Reshaping a minibinder against orange carotenoid-binding protein

Our target, from cyanobacterial orange carotenoid-binding protein, has this sequence: MVATSNQNLISTPVEAVDTAITQFQQLTTDDQLAALWFIYLQTGKAITPAAPGAARLQLAEGLLNQVKAMSHQEQLQFMRNLVEKVNTPETRAYGVLSANTKLAFWYRLAQWMEDGTVIPMPYGYRMSEKGTQTLAKIEWLEFNQQITILRRIVVDMGVDPLA

Our starting minibinder, 81 residues long, has this one: MSEEEIERVARSLFFYLVLFDENDDPLYMAKLSELTREAFRVFVNGGGVEEIRRVFSRDEEARDFFYSFMEVLEAWVRSQQ

Computed backbone of the complex, before any changes:
């Protein structure tokens, strides 16, 4: 007999972030990508362009331009390869980026998914029940927690050739 | 500014401060978010540089955020022109 629901209600802010990340990492690859898109819709669209962010995007410019030049099918496979840590020149190029450059990289990709430069979220995609529950948990967290989660998730992606 | 607009801009300022500091401790992130929101509200209400500095001075760990916040705030103000 376990009183798990009451224990969840008293989770600390640190435990809430760690739990959400653990649950996210157990999702299928496509559910993870879909969840990232929906978290961007809730959080990233509020972010106004400003000069301090430009330096981070500049560090990722080469890889961003490579991804922009890919077909939509290739872009989807690249994003899947990041999640699955498939070793390719592109996932290694991502893997050497700093934590905040990876975060800025995904912010740019999400903007490009919104305008169709990168493959948009597929119409009619159905997230699994676990994916929906994980996304709902993240969506109820504070904005700062959502950004913390996003950064930790994107840092985990790709292949670090120096590891 | 409406409360909705204040929150939206404060989130943007917080995001840009995050881009310059790779500390990922959730408690630190929450503190940075709260101070950023409070400091921006001081600015919106017509507070001056010293009143904004006072927001960050209340916490020894947060004291240096004042300089980064002013840099990000000034960049944001320029972006609105």

Let's look at the site. The binder's first helix lays aromatic side chains against the target's Ile47, Pro52, Leu103, Phe143 and Ile147. The following loop reaches target Ser98, Arg151 and Arg152, and the second helix rests on target Val14, Val17, Asn144 and Thr148.

All structures and outcomes here are model predictions, plausible but never measured. Each round edits the best binder so far, which we call the incumbent.

We begin with E22D+Q80H. Glu22, in the binder's loop, hydrogen-bonds to target Ser98, while Gln80, in helix 4, has no lasting contact. Once these edits are made, the binder is predicted to bind about as before. Asp22 bonds to target Asn100 instead and His80 grazes Thr48, so one polar contact may simply replace another. We keep the starting design.

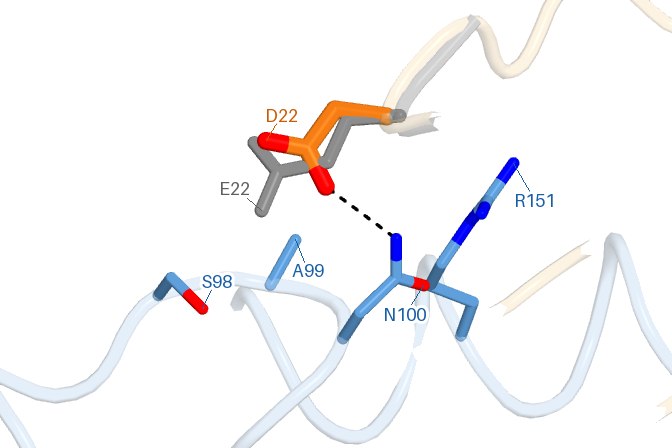
E22D near target Ser98, Ala99, Asn100 and Arg151, with the old side chain gray, the new one orange and the target blue. Each close-up shows one of several predicted models, with close polar atoms joined by dashes; the description keeps to bonds found in a majority of the models.

Round two is R11K+S12A, in helix 1. Arg11 leans on target Phe143, and Ser12 hydrogen-bonds to the Thr48 backbone. In the model, the pair seems favorable to binding, and it becomes the incumbent. Lys11 stays on Phe143, while Ala12 gives up the hydrogen bond and only brushes target Ala46 and Ile47. Helix 2 also loses some packing, so the contacts don't explain the gain.

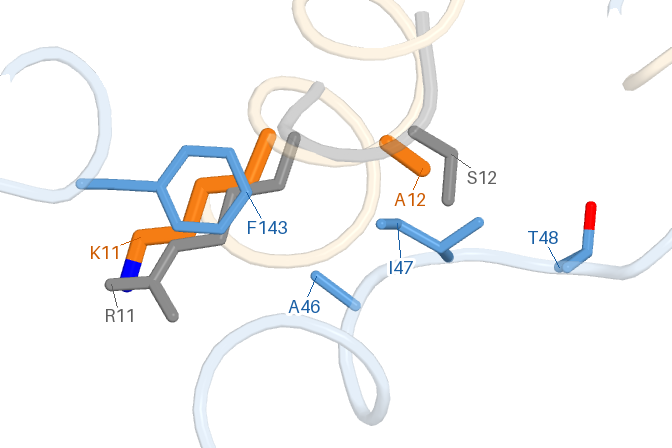
R11K+S12A beside target Ala46, Ile47, Thr48 and Phe143.

Next comes F15D+E22Y. Phe15, in helix 1, sits among target Ile47, Leu103 and Ile147, and Glu22 engages Ser98 through Asn100. This binder is predicted to underperform the incumbent by a wide margin. The model cannot place it reliably. A likely cause is putting a charge into a hydrophobic patch, though Tyr22 may contribute.

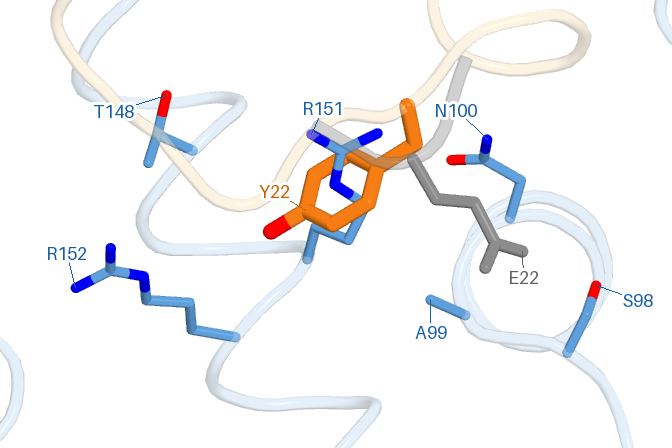
E22Y overlaid on the earlier pose, near target Ser98, Ala99, Asn100 and Arg151.

Round four tries A12I+Y16I, in helix 1. Ala12 skims target Ala46 and Ile47, while Tyr16 lies against Ile47 and Pro52 and hydrogen-bonds to the Thr48 backbone. Relative to the incumbent, the edits make the computed interaction weaker. Ile12 hardly reaches Ala46, and Ile16 finds no steady partner. Isoleucine's side chain cannot hydrogen-bond, which may account for the loss, although the two edits aren't separated.

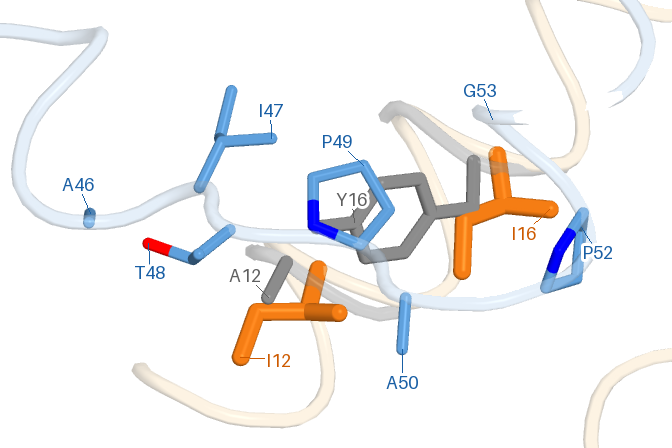
A12I+Y16I along target Ala46 to Ala50, Pro52 and Gly53.

Now take V77A, at a helix 4 position with no regular target contact. With alanine in place, the binder is expected to bind much as before, and the incumbent stays. Ala77 doesn't engage the target either, presumably why trimming it matters little.

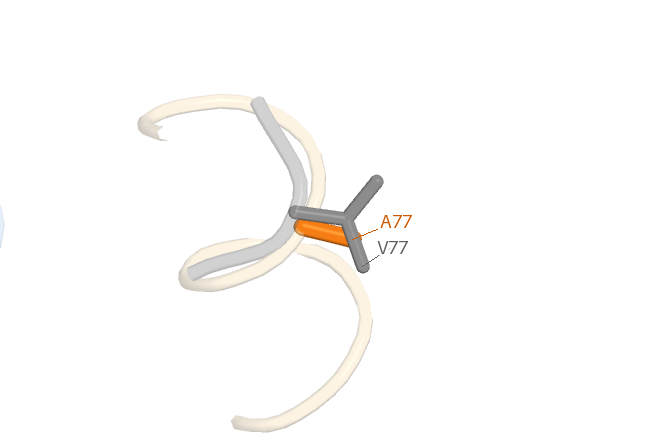
V77A, with no target residue close enough to draw.

Round six is F15Q+P26S. Phe15 occupies its hydrophobic patch, and Pro26, in helix 2, rests on target Val14 and Val17. The pair seems highly unfavorable to predicted binding. No dependable bound arrangement emerges. Both edits put polar groups against nonpolar surfaces, so either could be responsible.

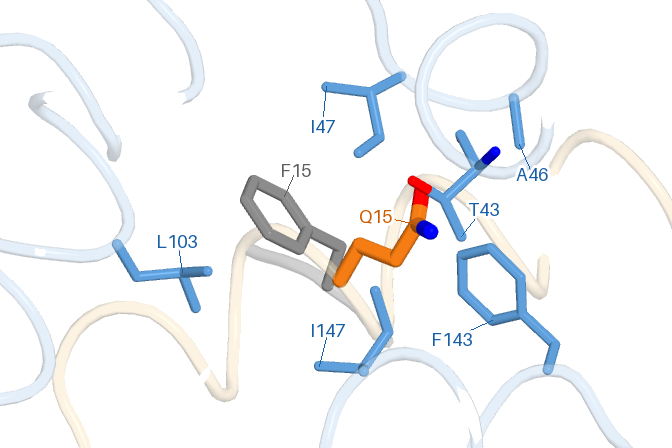
F15Q overlaid on the earlier pose, among target Ile47, Leu103, Phe143 and Ile147.

We turn to F14W+L19F, in helix 1. Phe14 contacts target Phe143, Asn144 and Ile147. Leu19 touches target Asn100 and bonds through its backbone to Arg56. The resulting binder falls far below the incumbent in the model. Trp14 keeps the same partners, and Phe19 adds target Pro52, Gly53, Leu103 and Ala104, but the binder's Phe15 loses Leu103. Perhaps the extra bulk disturbs a fit that was already snug.

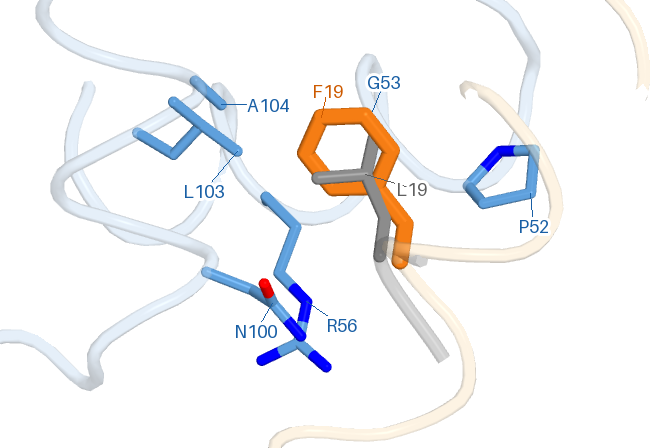
L19F among target Pro52, Gly53, Arg56, Asn100, Leu103 and Ala104.

Round eight brings E22M+P26W+A30R. Glu22 bonds to target Ser98 through Asn100, Pro26 covers the target's two valines, and Ala30, in helix 2, just reaches Asn144. Compared with the incumbent, the predicted interaction is much weaker. The binder's placement becomes uncertain. Two large side chains may crowd helix 2's contact face, though the loop also loses its carboxylate.

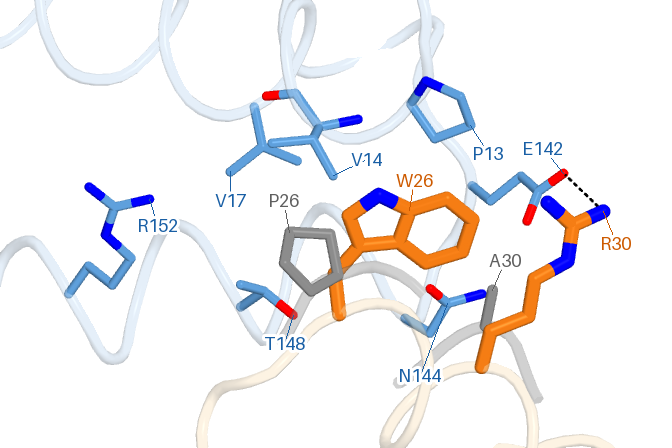
P26W+A30R near target Pro13, Val14, Val17, Asn144 and Arg152.

Next is E22K+L27N+A75P. Glu22 has those same partners, Leu27 in helix 2 lies on target Pro13, and Ala75 in helix 4 grazes Ala51 and Pro52. Once these edits go in, the binder is predicted to bind far more loosely. All three new residues make only glancing contact. Lost hydrogen bonds, lost packing and a proline inside a helix are all plausible causes.

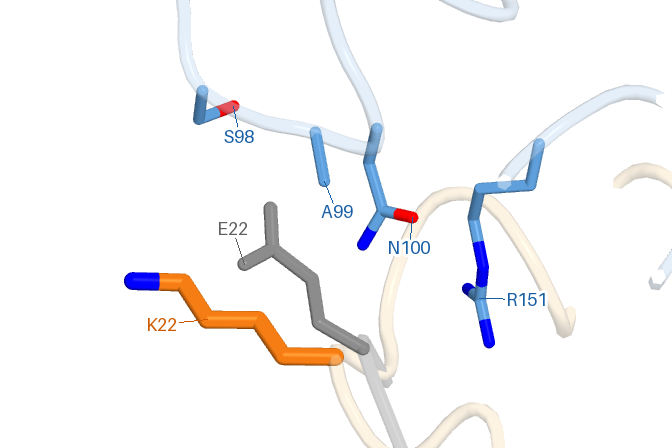
E22K near target Ser98, Ala99, Asn100 and Arg151.

Round ten makes a single edit, Y16N. Recall that Tyr16 touches target Ile47 and Pro52 and bonds to the Thr48 backbone. The edit appears to favor modelled binding, and we carry it forward. Asn16 preserves that bond and settles against target Ala50, while the binder's Leu19 reaches Pro52 and its Met29 reaches Ile147. Together with the isoleucine result, this suggests that hydrogen bonding matters more here than hydrophobic bulk.

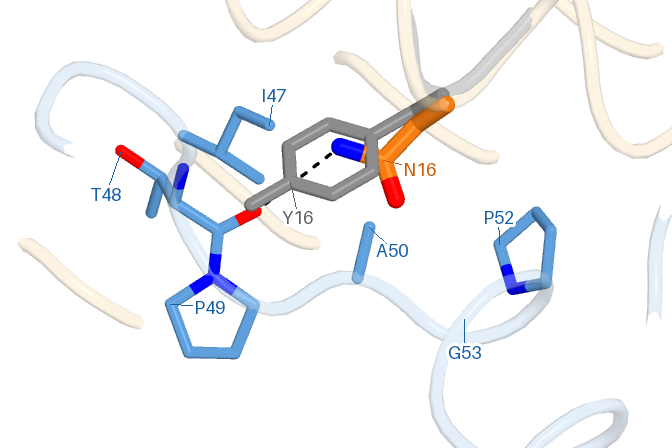
Y16N beside target Ile47, Thr48, Ala50 and Pro52.

Then we have K11Q+D21E+S33E. Lys11 rests on target Phe143, the loop's Asp21 bonds through its backbone to target Asn100 and Arg151, and Ser33 in helix 2 touches Asn144. This binder is computed to underperform the incumbent. Gln11 and Glu21 retain those contacts, and Glu33 adds hydrogen bonds to Asn144. However, the binder's Leu19 and Met29 lose packing, which may outweigh the additions.

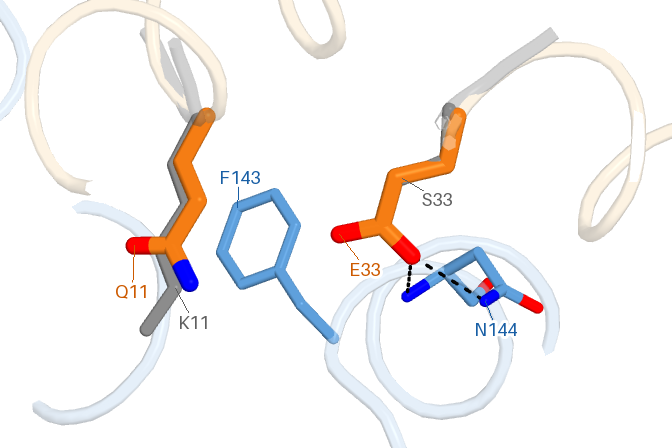
K11Q+S33E beside target Phe143 and Asn144.

Round twelve is E22P+F65R. By now Glu22 merely leans on target Asn100, and Phe65, in helix 4, has no stable target contact. Relative to the incumbent, the pair makes the predicted interaction stronger, so we keep both. Pro22 only skims target Asn100 and Arg151, and Arg65 stays off the interface. The contacts offer no explanation, though proline might stiffen the loop in a useful shape.

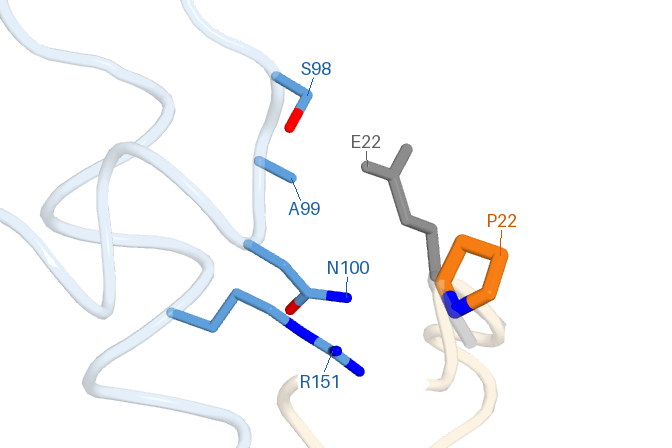
E22P near target Ser98, Ala99, Asn100 and Arg151.

Now S68D changes another helix 4 residue without a regular target partner. With this edit, the binder is expected to bind about as before, and we leave it behind. Asp68 gains no partner, so its charge probably lies too far away to matter.

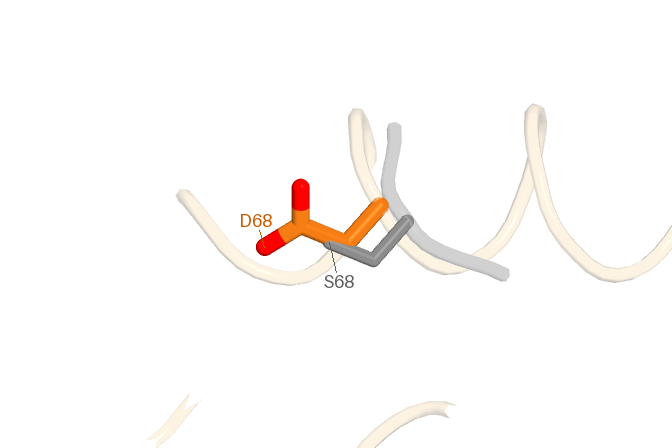
S68D, with no target residue near enough to show.

Round fourteen tries M29W. Met29, in helix 2, nestles against target Thr148 and Arg151. In the model, this edit seems strongly unfavorable to binding. No trustworthy pose is found. Since the edit comes alone, we can attribute the loss to it: a rigid indole probably cannot fit where flexible methionine does.

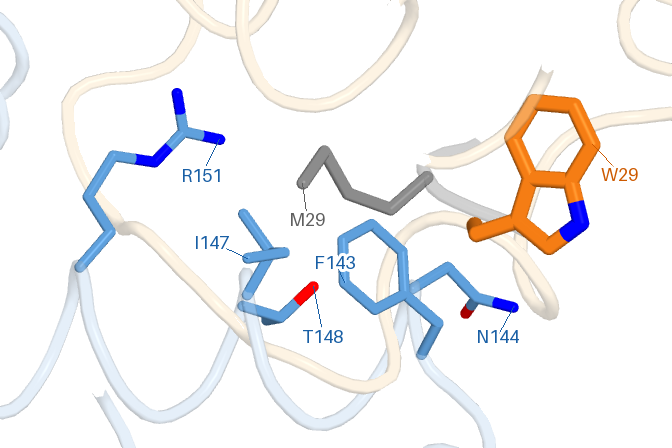
M29W overlaid on the earlier pose, near target Asn144, Ile147, Thr148 and Arg151.

Next is A10S+A12S+F20M, all in helix 1. Ala10 has no steady partner, Ala12 brushes target Ala46, and Phe20 lightly touches target Pro52 and Asn100. This binder is predicted to outbind the incumbent, and replaces it. Ser10 remains unengaged, Ser12 restores the Thr48 backbone bond, and Met20 fits against Pro52. Either contact could help, but serine's removal accompanied a gain earlier, so we can't single it out.

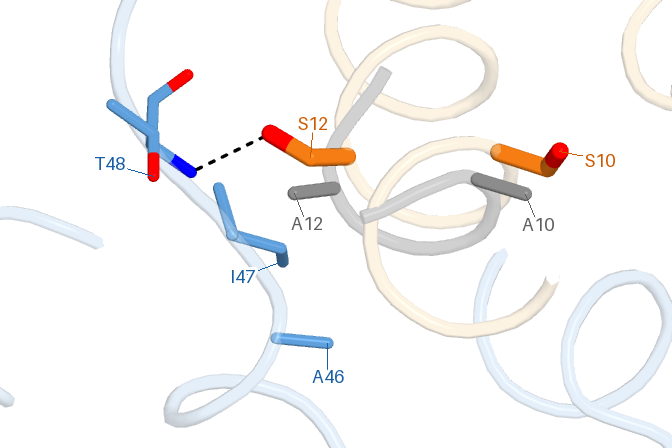
A10S+A12S with target Ala46, Ile47 and Thr48.

Round sixteen is K11G+S12E+F15R. Lys11 lies against target Ala46 and Phe143, Ser12 bonds to the Thr48 backbone, and Phe15 fills its patch. Against the incumbent, the edits make the computed interaction far weaker. The binder shifts: Gly11 scarcely meets Phe143, Glu12 bonds to Thr48, and Arg15 leaves target Ile47 and Leu103 to bond with the backbone of Thr43 and Ala46. Losing Phe15 is again a likely cause, and glycine may also loosen the helix.

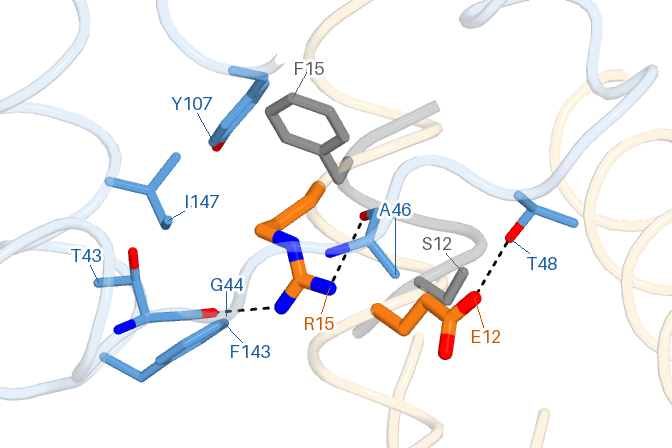
S12E+F15R near target Thr43, Gly44, Ala46, Thr48 and Ile147.

Our best design is therefore the one from round fifteen, predicted to bind far better than the start. It carries A10S+R11K+Y16N+F20M+E22P+F65R, with position 12 back at serine.

Here is its sequence: MSEEEIERVSKSLFFNLVLMDPNDDPLYMAKLSELTREAFRVFVNGGGVEEIRRVFSRDEEARDRFYSFMEVLEAWVRSQQ

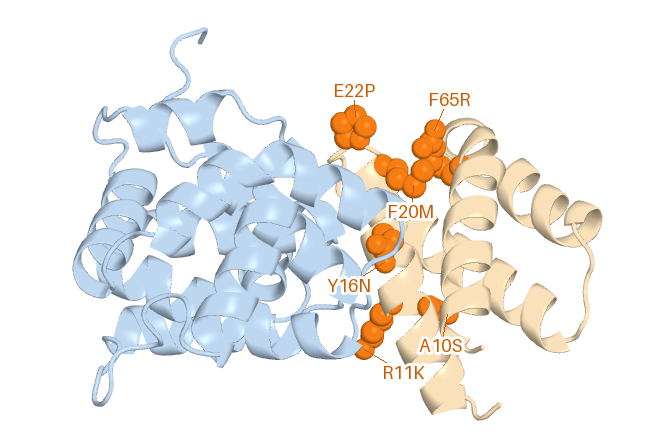
The final complex, target pale blue and binder pale orange, with side chains that differ from the start as orange spheres.

So what does this target want? The predictions favor a hydrophobic face on helix 1, with the binder's Phe14 on target Phe143 and Ile147, Phe15 among Ile47, Leu103 and Ile147, and Leu19 on Leu103 and Ala104. Beside that face they favor small hydrogen-bonding side chains toward the target's Thr48 backbone, most clearly Asn16 and perhaps Ser12, and they accept Met20 against Pro52. The binder's loop works largely through its backbone, accommodates Pro22, and pairs acidic Asp24 with target Arg152. Helix 2 offers modest nonpolar side chains at Pro26, Leu27 and Met29.

The predictions disfavor tryptophan at binder position 29. With less certainty, because those edits came in groups, they also argue against polar or charged residues at 15, isoleucine at 16, replacing Pro26, enlarging 14 and 19 together, and proline within helix 4.